# A helical minibinder against a DUF305 domain-containing protein

A glutamate stood at the center of the site on the target, a DUF305 domain-containing protein from Pseudomonadota. Both helices of the 63-residue starting binder met there, surrounding it with aromatic, polar and charged side chains. Every structure and effect described here was predicted, and none was measured.

Target sequence: MLSHKTFWPALVASVLTLPVLAQDANHAHGSAEPAPHSAHASHASATDGHANEADSTRAYRAANDRMHAGMDTGFTGNADVDFARGMIPHHQGAIDMAKIQLQYGSDPQLRKLAEEVIAAQEQEIAFLQQWLERNGAAKP

Starting binder: GLSLTEQFYLGNLEDYEEMMEDLIAKGPSDDTDEKLKSLARMYNSSKRRLDAYLAEKAKEAAQ

Computed backbone of the complex, before any changes:
Amino acid sequence: MLSHKTFWPALVASVLTLPVLAQDANHAHGSAEPAPHSAHASHASATDGHANEADSTRAYRAANDRMHAGMDTGFTGNADVDFARGMIPHHQGAIDMAKIQLQYGSDPQLRKLAEEVIAAQEQEIAFLQQWLERNGAAKP
Amino acid sequence: GLSLTEQFYLGNLEDYEEMMEDLIAKGPSDDTDEKLKSLARMYNSSKRRLDAYLAEKAKEAAQ
């Protein structure tokens, strides 16, 4: 049986050959909504009062803070628009938590659930964004 | 400009790449191998959804 040290270079090479649509590194786009909502959006920035927290706890805290900020946007009085606008940050928060589970978690059942959460809610966010755009309610 | 949906998928793909790079920096172990495989699956899944979205967008523009 081969050890994972024998397979490590091949595994790393397989991972590193997955470029994002062959776009250049200057693809960053400061559009308001999706880019900086990752599980590690804090970029491991230390914050006072939390210096000795586990990395996963810091990540969960940052994800929760982002979700609350995204959901506190006020309501238009249109139930469909308010649903779509509110569900996007809610789902982004759930995806962020699932990414944290995949980065730091070890339980096979919770890791499987996290993958399923991401897959389902990515499709739902994409649908909601397109619905908002089609109905003239996308944020600038 | 890129649509919000395009930006969303690209952001997720960039997140997966960064997470995988962080794991690679920790070196090989049974734990890092399992996590890298999982993140690669998620990268590929999101990439397929982005490609499908872009294909639909291109088809609509051609009509």
């Amino acid at each position: 049986m081969l050890s994972h040290k024998t397979f490590w270079p091949a595994l790393v090479a397989s991972v590193l050959t997955l470029p994002v649509l062959a776009q250049d590194a200057n693809h960053a786009h400061g559009s308001a909504e999706p880019a900086p909502h990752s599980a590690h959006a804090s970029h491991a920035s230390a914050t006072d009062g939390h210096a000795n927290e586990a990395d996963s706890t810091r990540a969960y805290r940052a994800a929760n803070d982002r979700m609350h900020a995204g959901m506190d946007t006020g309501f238009t009085g249109n139930a469909d628009v308010d649903f779509a606008r509110g569900m996007i940050p809610h789902h982004q928060g759930a995806i962020d938590m699932a990414k944290i589970q995949l980065q730091y978690g070890s339980d096979p059942q919770l890791r499987k659930l996290a993958e399923e959460v991401i897959a389902a809610q990515e499709q739902e966010i994409a649908f909601l964004q397109q619905w908002l755009e089609r109905n003239g309610a996308a944020k600038p | 400009g890129l649509s919000l949906t395009e930006q969303f998928y690209l952001g997720n793909l960039e997140d997966y790449e960064e997470m995988m790079e962080d794991l690679i920096a920790k070196g090989p172990s049974d734990d890092t191998d399992e996590k890298l495989k999982s993140l690669a699956r998620m990268y590929n899944s999101s990439k397929r959804r982005l490609d499908a979205y872009l294909a639909e967008k291109a088809k609509e523009a051609a009509q």

Each binder mutant was compared with the parent sequence, meaning the best design up to that point. Its mutations were carried forward only where stated.

## Around target Glu115 and Glu122

Glu18 to Ile with Arg41 to His left the modelled interaction about as strong as before. Binder position 18 had no lasting contact in either form. His41 only grazed target Glu115, where arginine had formed a salt bridge, so that bridge seemed dispensable in this pairing.

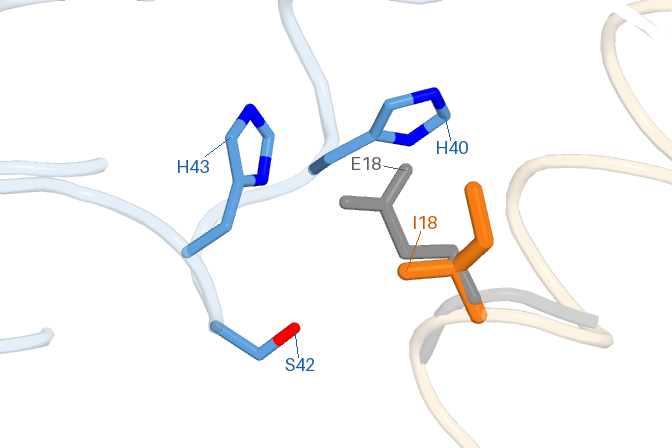
Glu18 to Ile, with the old side chain in gray, the new in orange and target His40, Ser42 and His43 in blue. These views use one predicted model apiece and draw its polar contacts as dashes; some don't hold up in repeat predictions, and the text doesn't count them.

Met42 to Leu strengthened the modelled interaction and entered the parent sequence. Leucine kept methionine's contacts with target Glu115 and Ile118 and added Ala119 as the binder shifted. Its shorter, branched side chain probably fitted this stretch of target helix more snugly.

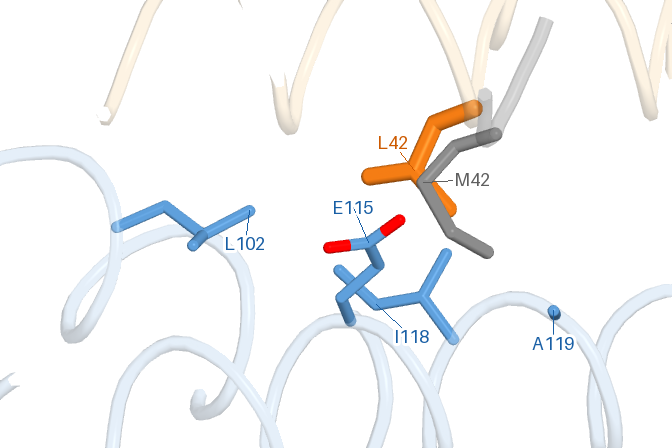
Met42 to Leu, with target Leu102, Glu115, Ile118 and Ala119.

With Gly11 to Asp and Ser46 to Thr, the modelled interaction grew stronger, and both were kept. Threonine preserved serine's hydrogen bond to target Glu122 and, with its extra methyl group, also rested against that residue. Binder Asp11 only brushed target His29, though replacing glycine may have steadied the helix. Either mutation could have supplied the gain.

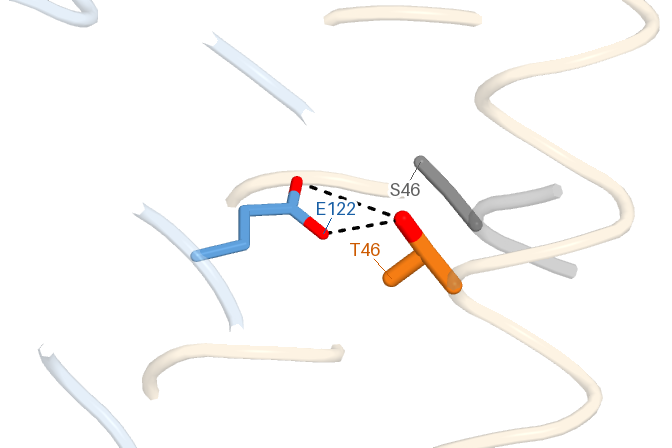
Ser46 to Thr, beside target Glu122.

## The ends of the site and the Ala119 patch

Leu4 to Met with Lys35 to Arg gave a weaker modelled interaction. Methionine lay against target Gln129 and Ala138, whereas leucine had hardly reached Gln129 and Lys139. In a shifted pose, binder Arg35 kept lysine's hydrogen bond to the backbone of target Gly105 and traded packing against target Leu102 for a backbone hydrogen bond. Its charge came close to target Arg111, a possible source of repulsion.

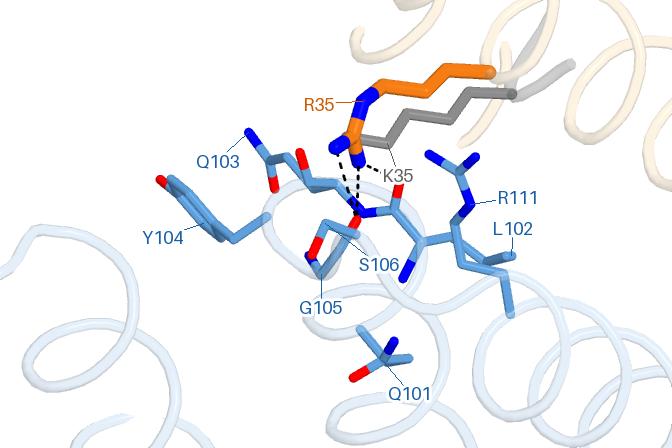
Lys35 to Arg, with target Leu102, Gly105 and Arg111 among the residues shown.

Leu4 to Met with Ser45 to Leu made the modelled interaction stronger, and this mutant became the parent sequence. Binder Met4 again met target Gln129 and Ala138, while Leu45 covered target Ala119, where serine had made no steady contact. Added nonpolar contact plausibly helped, although neither mutation was tried alone.

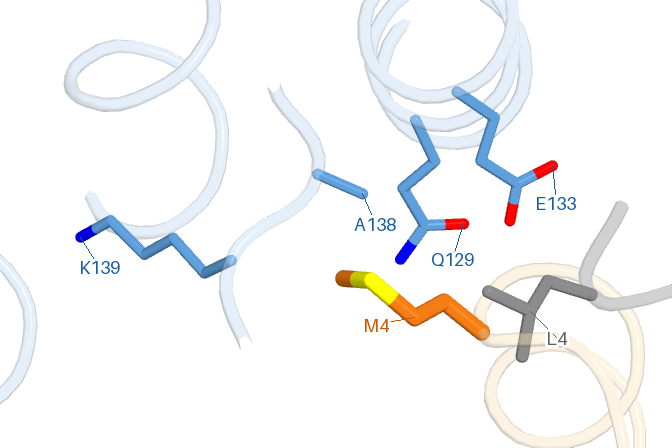
Leu4 to Met, with target Gln129, Glu133, Ala138 and Lys139.

Combining Lys26 to Phe with Leu42 to Met weakened the modelled interaction. Phenylalanine lost lysine's faint contact with target Gln103, and methionine gave up target Ala119. Binder Lys35 also lost its hold on target Leu102 and Gly105. The result agreed with the earlier preference for leucine at 42, without ruling out a cost from Phe26.

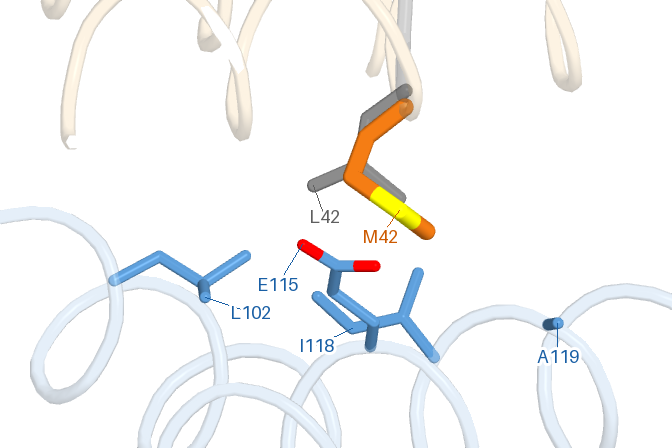
Leu42 to Met near target Glu115, Ile118 and Ala119, with the old binder overlaid on the new pose.

After Lys26 to Arg, the modelled interaction was essentially unchanged. Arginine turned a marginal contact with target Gln103 into a backbone hydrogen bond, but binder Lys35 lost its own bond to that backbone. The exchange may have cancelled any benefit.

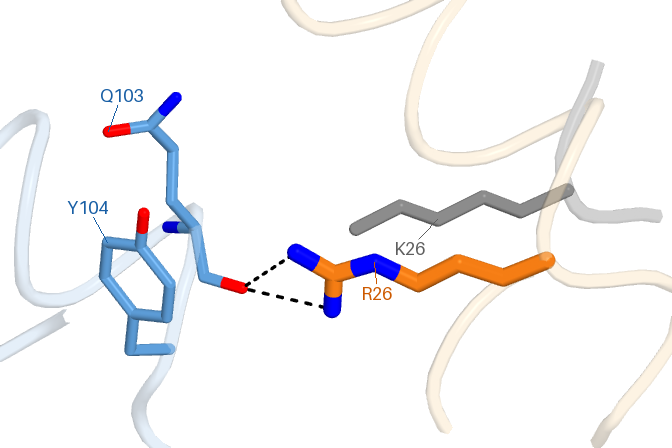
Lys26 to Arg, with target Gln103 and Tyr104.

## The Lys99 face and the binder's amino terminus

The mutant carrying Met19 to Gln and Leu45 to Met had a much weaker modelled interaction. Binder Met45 still covered target Ala119, but polar Gln19 scarcely reached target Lys99, against which Met19 had rested. Binder Asn12 also lost its hydrogen bond to that lysine. These contacts pointed toward position 19, though the pair did not isolate it.

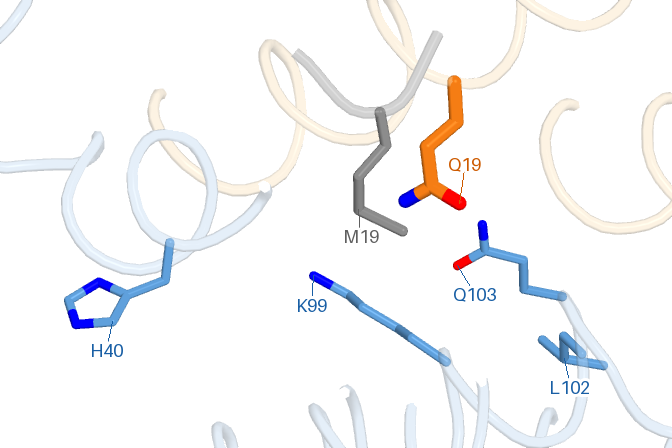
Met19 to Gln, with target His40, Lys99, Leu102 and Gln103.

Ser3 to His made no appreciable difference to the modelled interaction. Neither side chain engaged the target steadily from this binder loop.

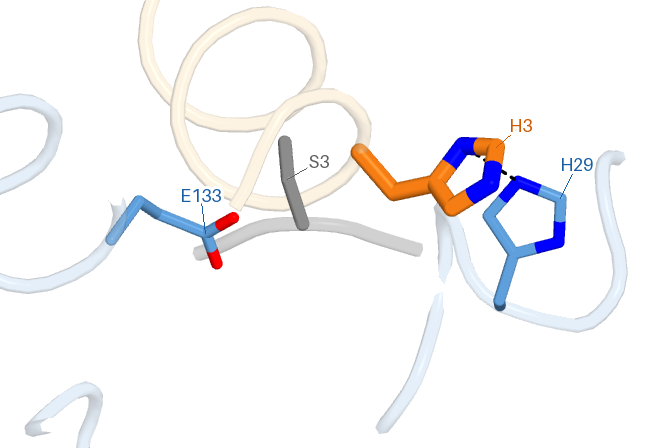
Ser3 to His, with target His29 and Glu133.

Asn12 to Tyr together with Arg48 to Lys weakened the modelled interaction sharply. Asparagine had linked target Lys99 and Glu122 through hydrogen bonds, as suits an amide that can both accept and donate them. Tyrosine instead leaned against those residues and target Ile95, and the binder moved. Binder position 48 had no stable contact before or after, making the bulky ring the likelier cause.

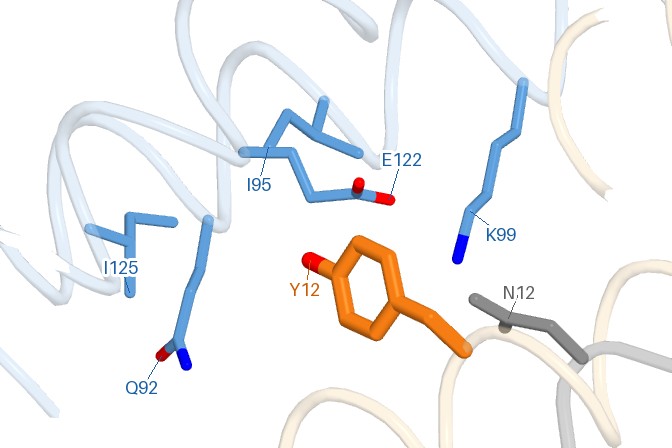
Asn12 to Tyr, with target Gln92, Ile95, Lys99, Glu122 and Ile125.

## Along the target helix from Arg111 to Ala126

With Leu45 to Arg, the modelled interaction became weaker. Both side chains lay against target Ala119, so the contacts alone did not explain the loss. Alanine's small nonpolar surface may suit leucine better than a long, charged side chain.

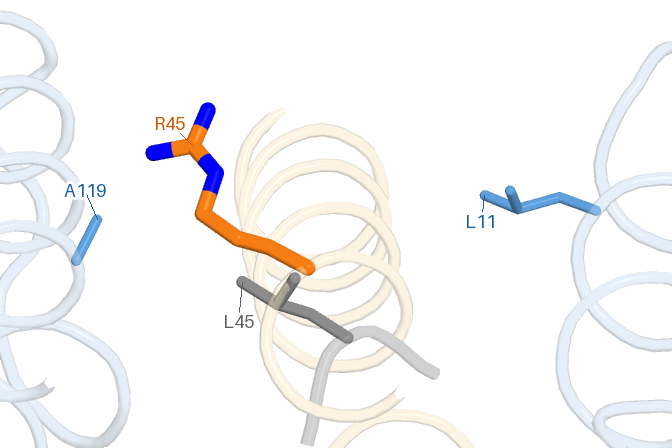
Leu45 to Arg, with target Leu11 and Ala119.

Asp31 to Tyr plus Leu45 to His produced a weaker modelled interaction. Tyrosine touched target Ser106 but gave up the salt bridge that aspartate made with target Arg111 in the parent sequence. Histidine retained little of leucine's contact with target Ala119, and the pose shifted. Either loss could have mattered.

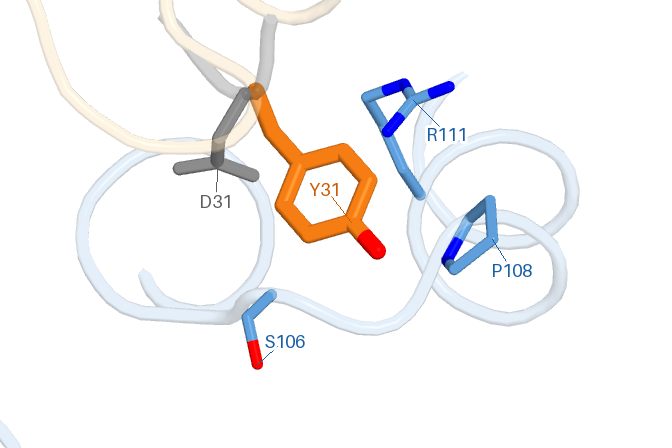
Asp31 to Tyr near target Ser106, Pro108 and Arg111, with the old binder overlaid on the new pose.

Tyr9 to Ile left the modelled interaction far weaker. Tyrosine had spanned target Glu122 and Ala126, whereas isoleucine found no steady partner. On the binder's other helix, Thr46 lost its packing against target Glu122, and Arg49 lost its salt bridge to it. The ring's reach apparently supported the wider arrangement around that glutamate.

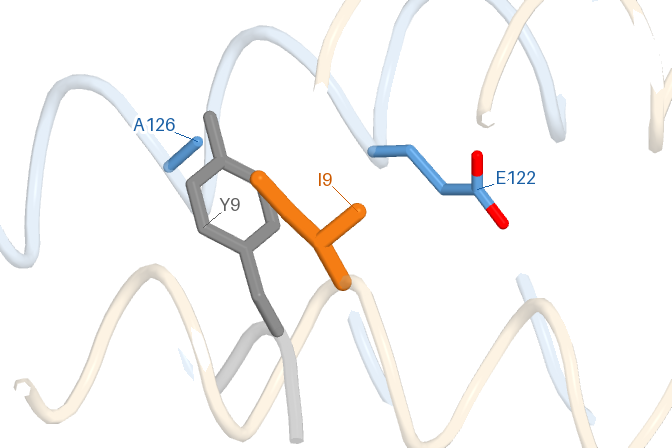
Tyr9 to Ile, with target Glu122 and Ala126.

## The polar middle of the binder's first helix

Under Glu18 to Arg, the modelled interaction held about level. Neither residue made sustained contact with the target, which probably explained why this position tolerated a charge reversal.

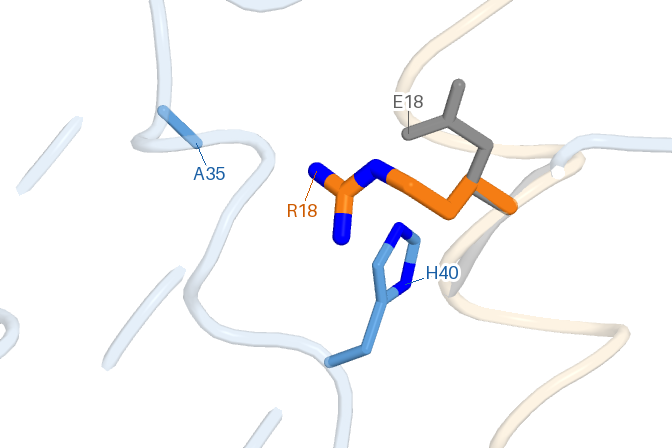
Glu18 to Arg, with target Ala35 and His40 and the old binder overlaid on the new pose.

Pairing Asn12 to Asp with Tyr53 to Thr weakened the modelled interaction. In place of asparagine's hydrogen bonds, aspartate formed a salt bridge with target Lys99 but set a negative charge beside target Glu122. Threonine lost tyrosine's contact with target Gln130, and the binder shifted. Repulsion, lost packing or both could have been responsible.

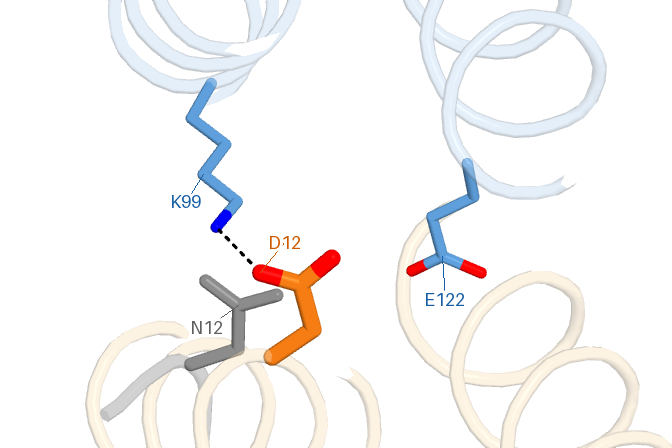
Asn12 to Asp, with target Lys99 and Glu122.

After Glu14 to Met and Asp15 to Leu, the modelled interaction was much weaker. Binder position 14 had no regular partner in either form. Leu15 still touched target Lys99 but could not replace aspartate's salt bridge, suggesting that the charge mattered there.

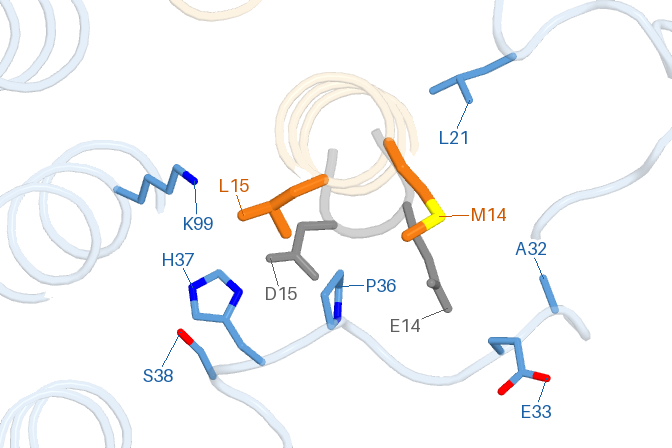
Asp15 to Leu and Glu14 to Met, with target residues including Leu21, His37 and Lys99.

Glu14 to Ser kept the modelled interaction at roughly the same strength. Serine skimmed target Ala22, where glutamate had held no contact. This tolerance made Asp15 to Leu the more likely cause of the preceding loss, although methionine at 14 was never tested alone.

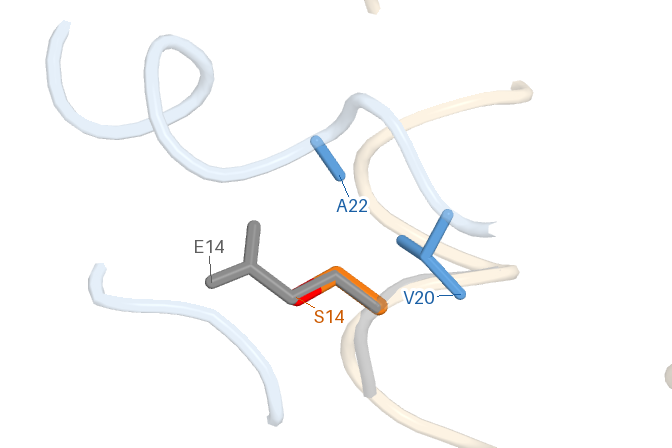
Glu14 to Ser near target Val20 and Ala22, with the old binder overlaid on the new pose.

## The central packing and the target's amino-terminal segment

Tyr9 to Asp with Leu42 to Phe greatly weakened the modelled interaction. In the parent sequence, these positions had covered target Glu122 and Ala126, and Glu115, Ile118 and Ala119, respectively. The mutant could not be placed reliably, so its contacts were unknown. Repulsion between aspartate and target Glu122, or crowding by phenylalanine, remained conjectures.

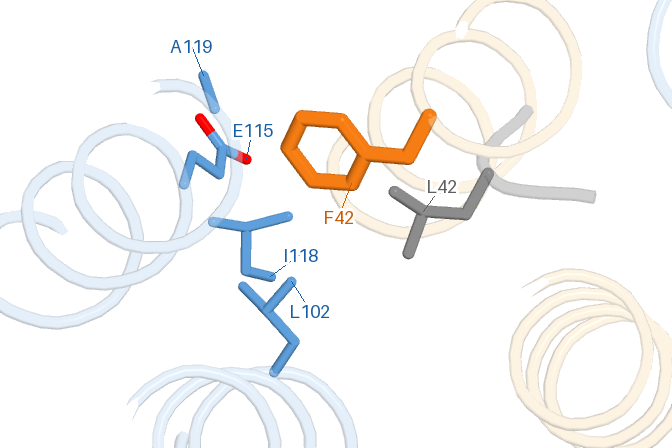
Leu42 to Phe, with target Leu102, Glu115, Ile118 and Ala119.

Ser3 to Lys with Ala40 to Met brought no clear change in the modelled interaction. Binder position 3 remained unengaged. Methionine settled against target Val15 and Leu18, where alanine had only brushed Leu18, but this extra nonpolar contact came with no evident benefit.

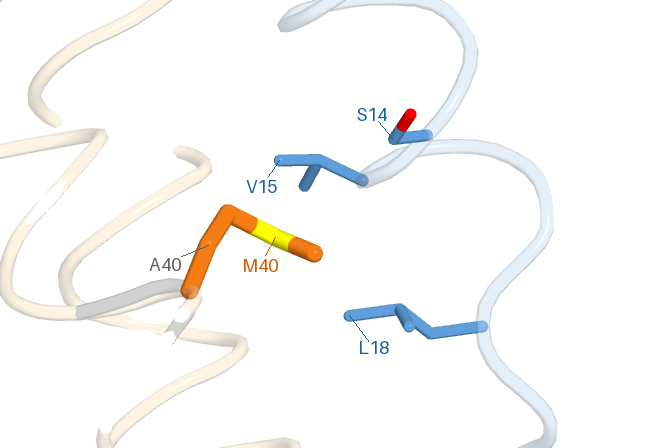
Ala40 to Met near target Ser14, Val15 and Leu18, with the old binder overlaid on the new pose.

## The interface as a whole

The best design carried Leu4 to Met, Gly11 to Asp, Met42 to Leu, Ser45 to Leu and Ser46 to Thr. Its modelled interaction was far stronger than the starting binder's, and its interface was predicted with confidence.

Final binder: GLSMTEQFYLDNLEDYEEMMEDLIAKGPSDDTDEKLKSLARLYNLTKRRLDAYLAEKAKEAAQ

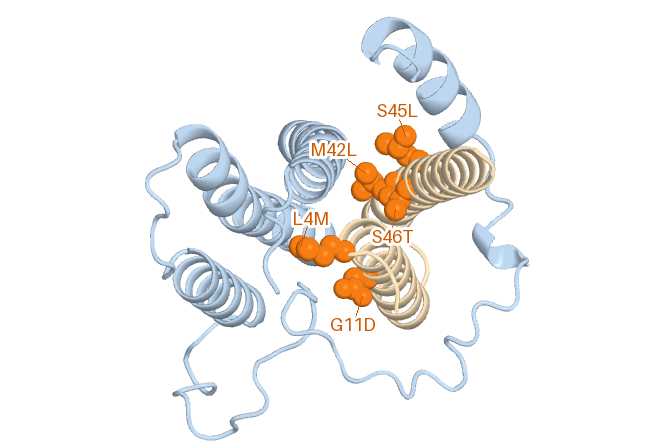
The final complex, with the target in pale blue, the binder in pale orange and side chains that differ from the start as orange spheres.

Along the target helix bearing Glu122, the predictions favored close packing by binder Tyr9, Leu42 and Leu45, each supported by a single mutation. They disfavored isoleucine at 9, methionine at 42 and arginine at 45. Binder Thr46 and Arg49 supplied polar partners for the glutamate, although Arg49 was never varied, and Thr46, like Met4 and Asp11, was judged only in combination.

Around target Lys99, paired mutations suggested a preference for a small neutral amide at binder position 12, a carboxylate at 15 and a nonpolar chain such as methionine at 19. Near target Arg111, similarly indirect evidence favored keeping binder Asp31 and Lys35. The substitutions tried at binder positions 3, 18 and 40 offered little. Overall, the predictions favored keeping the polar links to target Lys99 and Glu122 and covering target Ala119 with leucines, while avoiding bulk at binder position 12 and like charges close to target Glu122 or Arg111.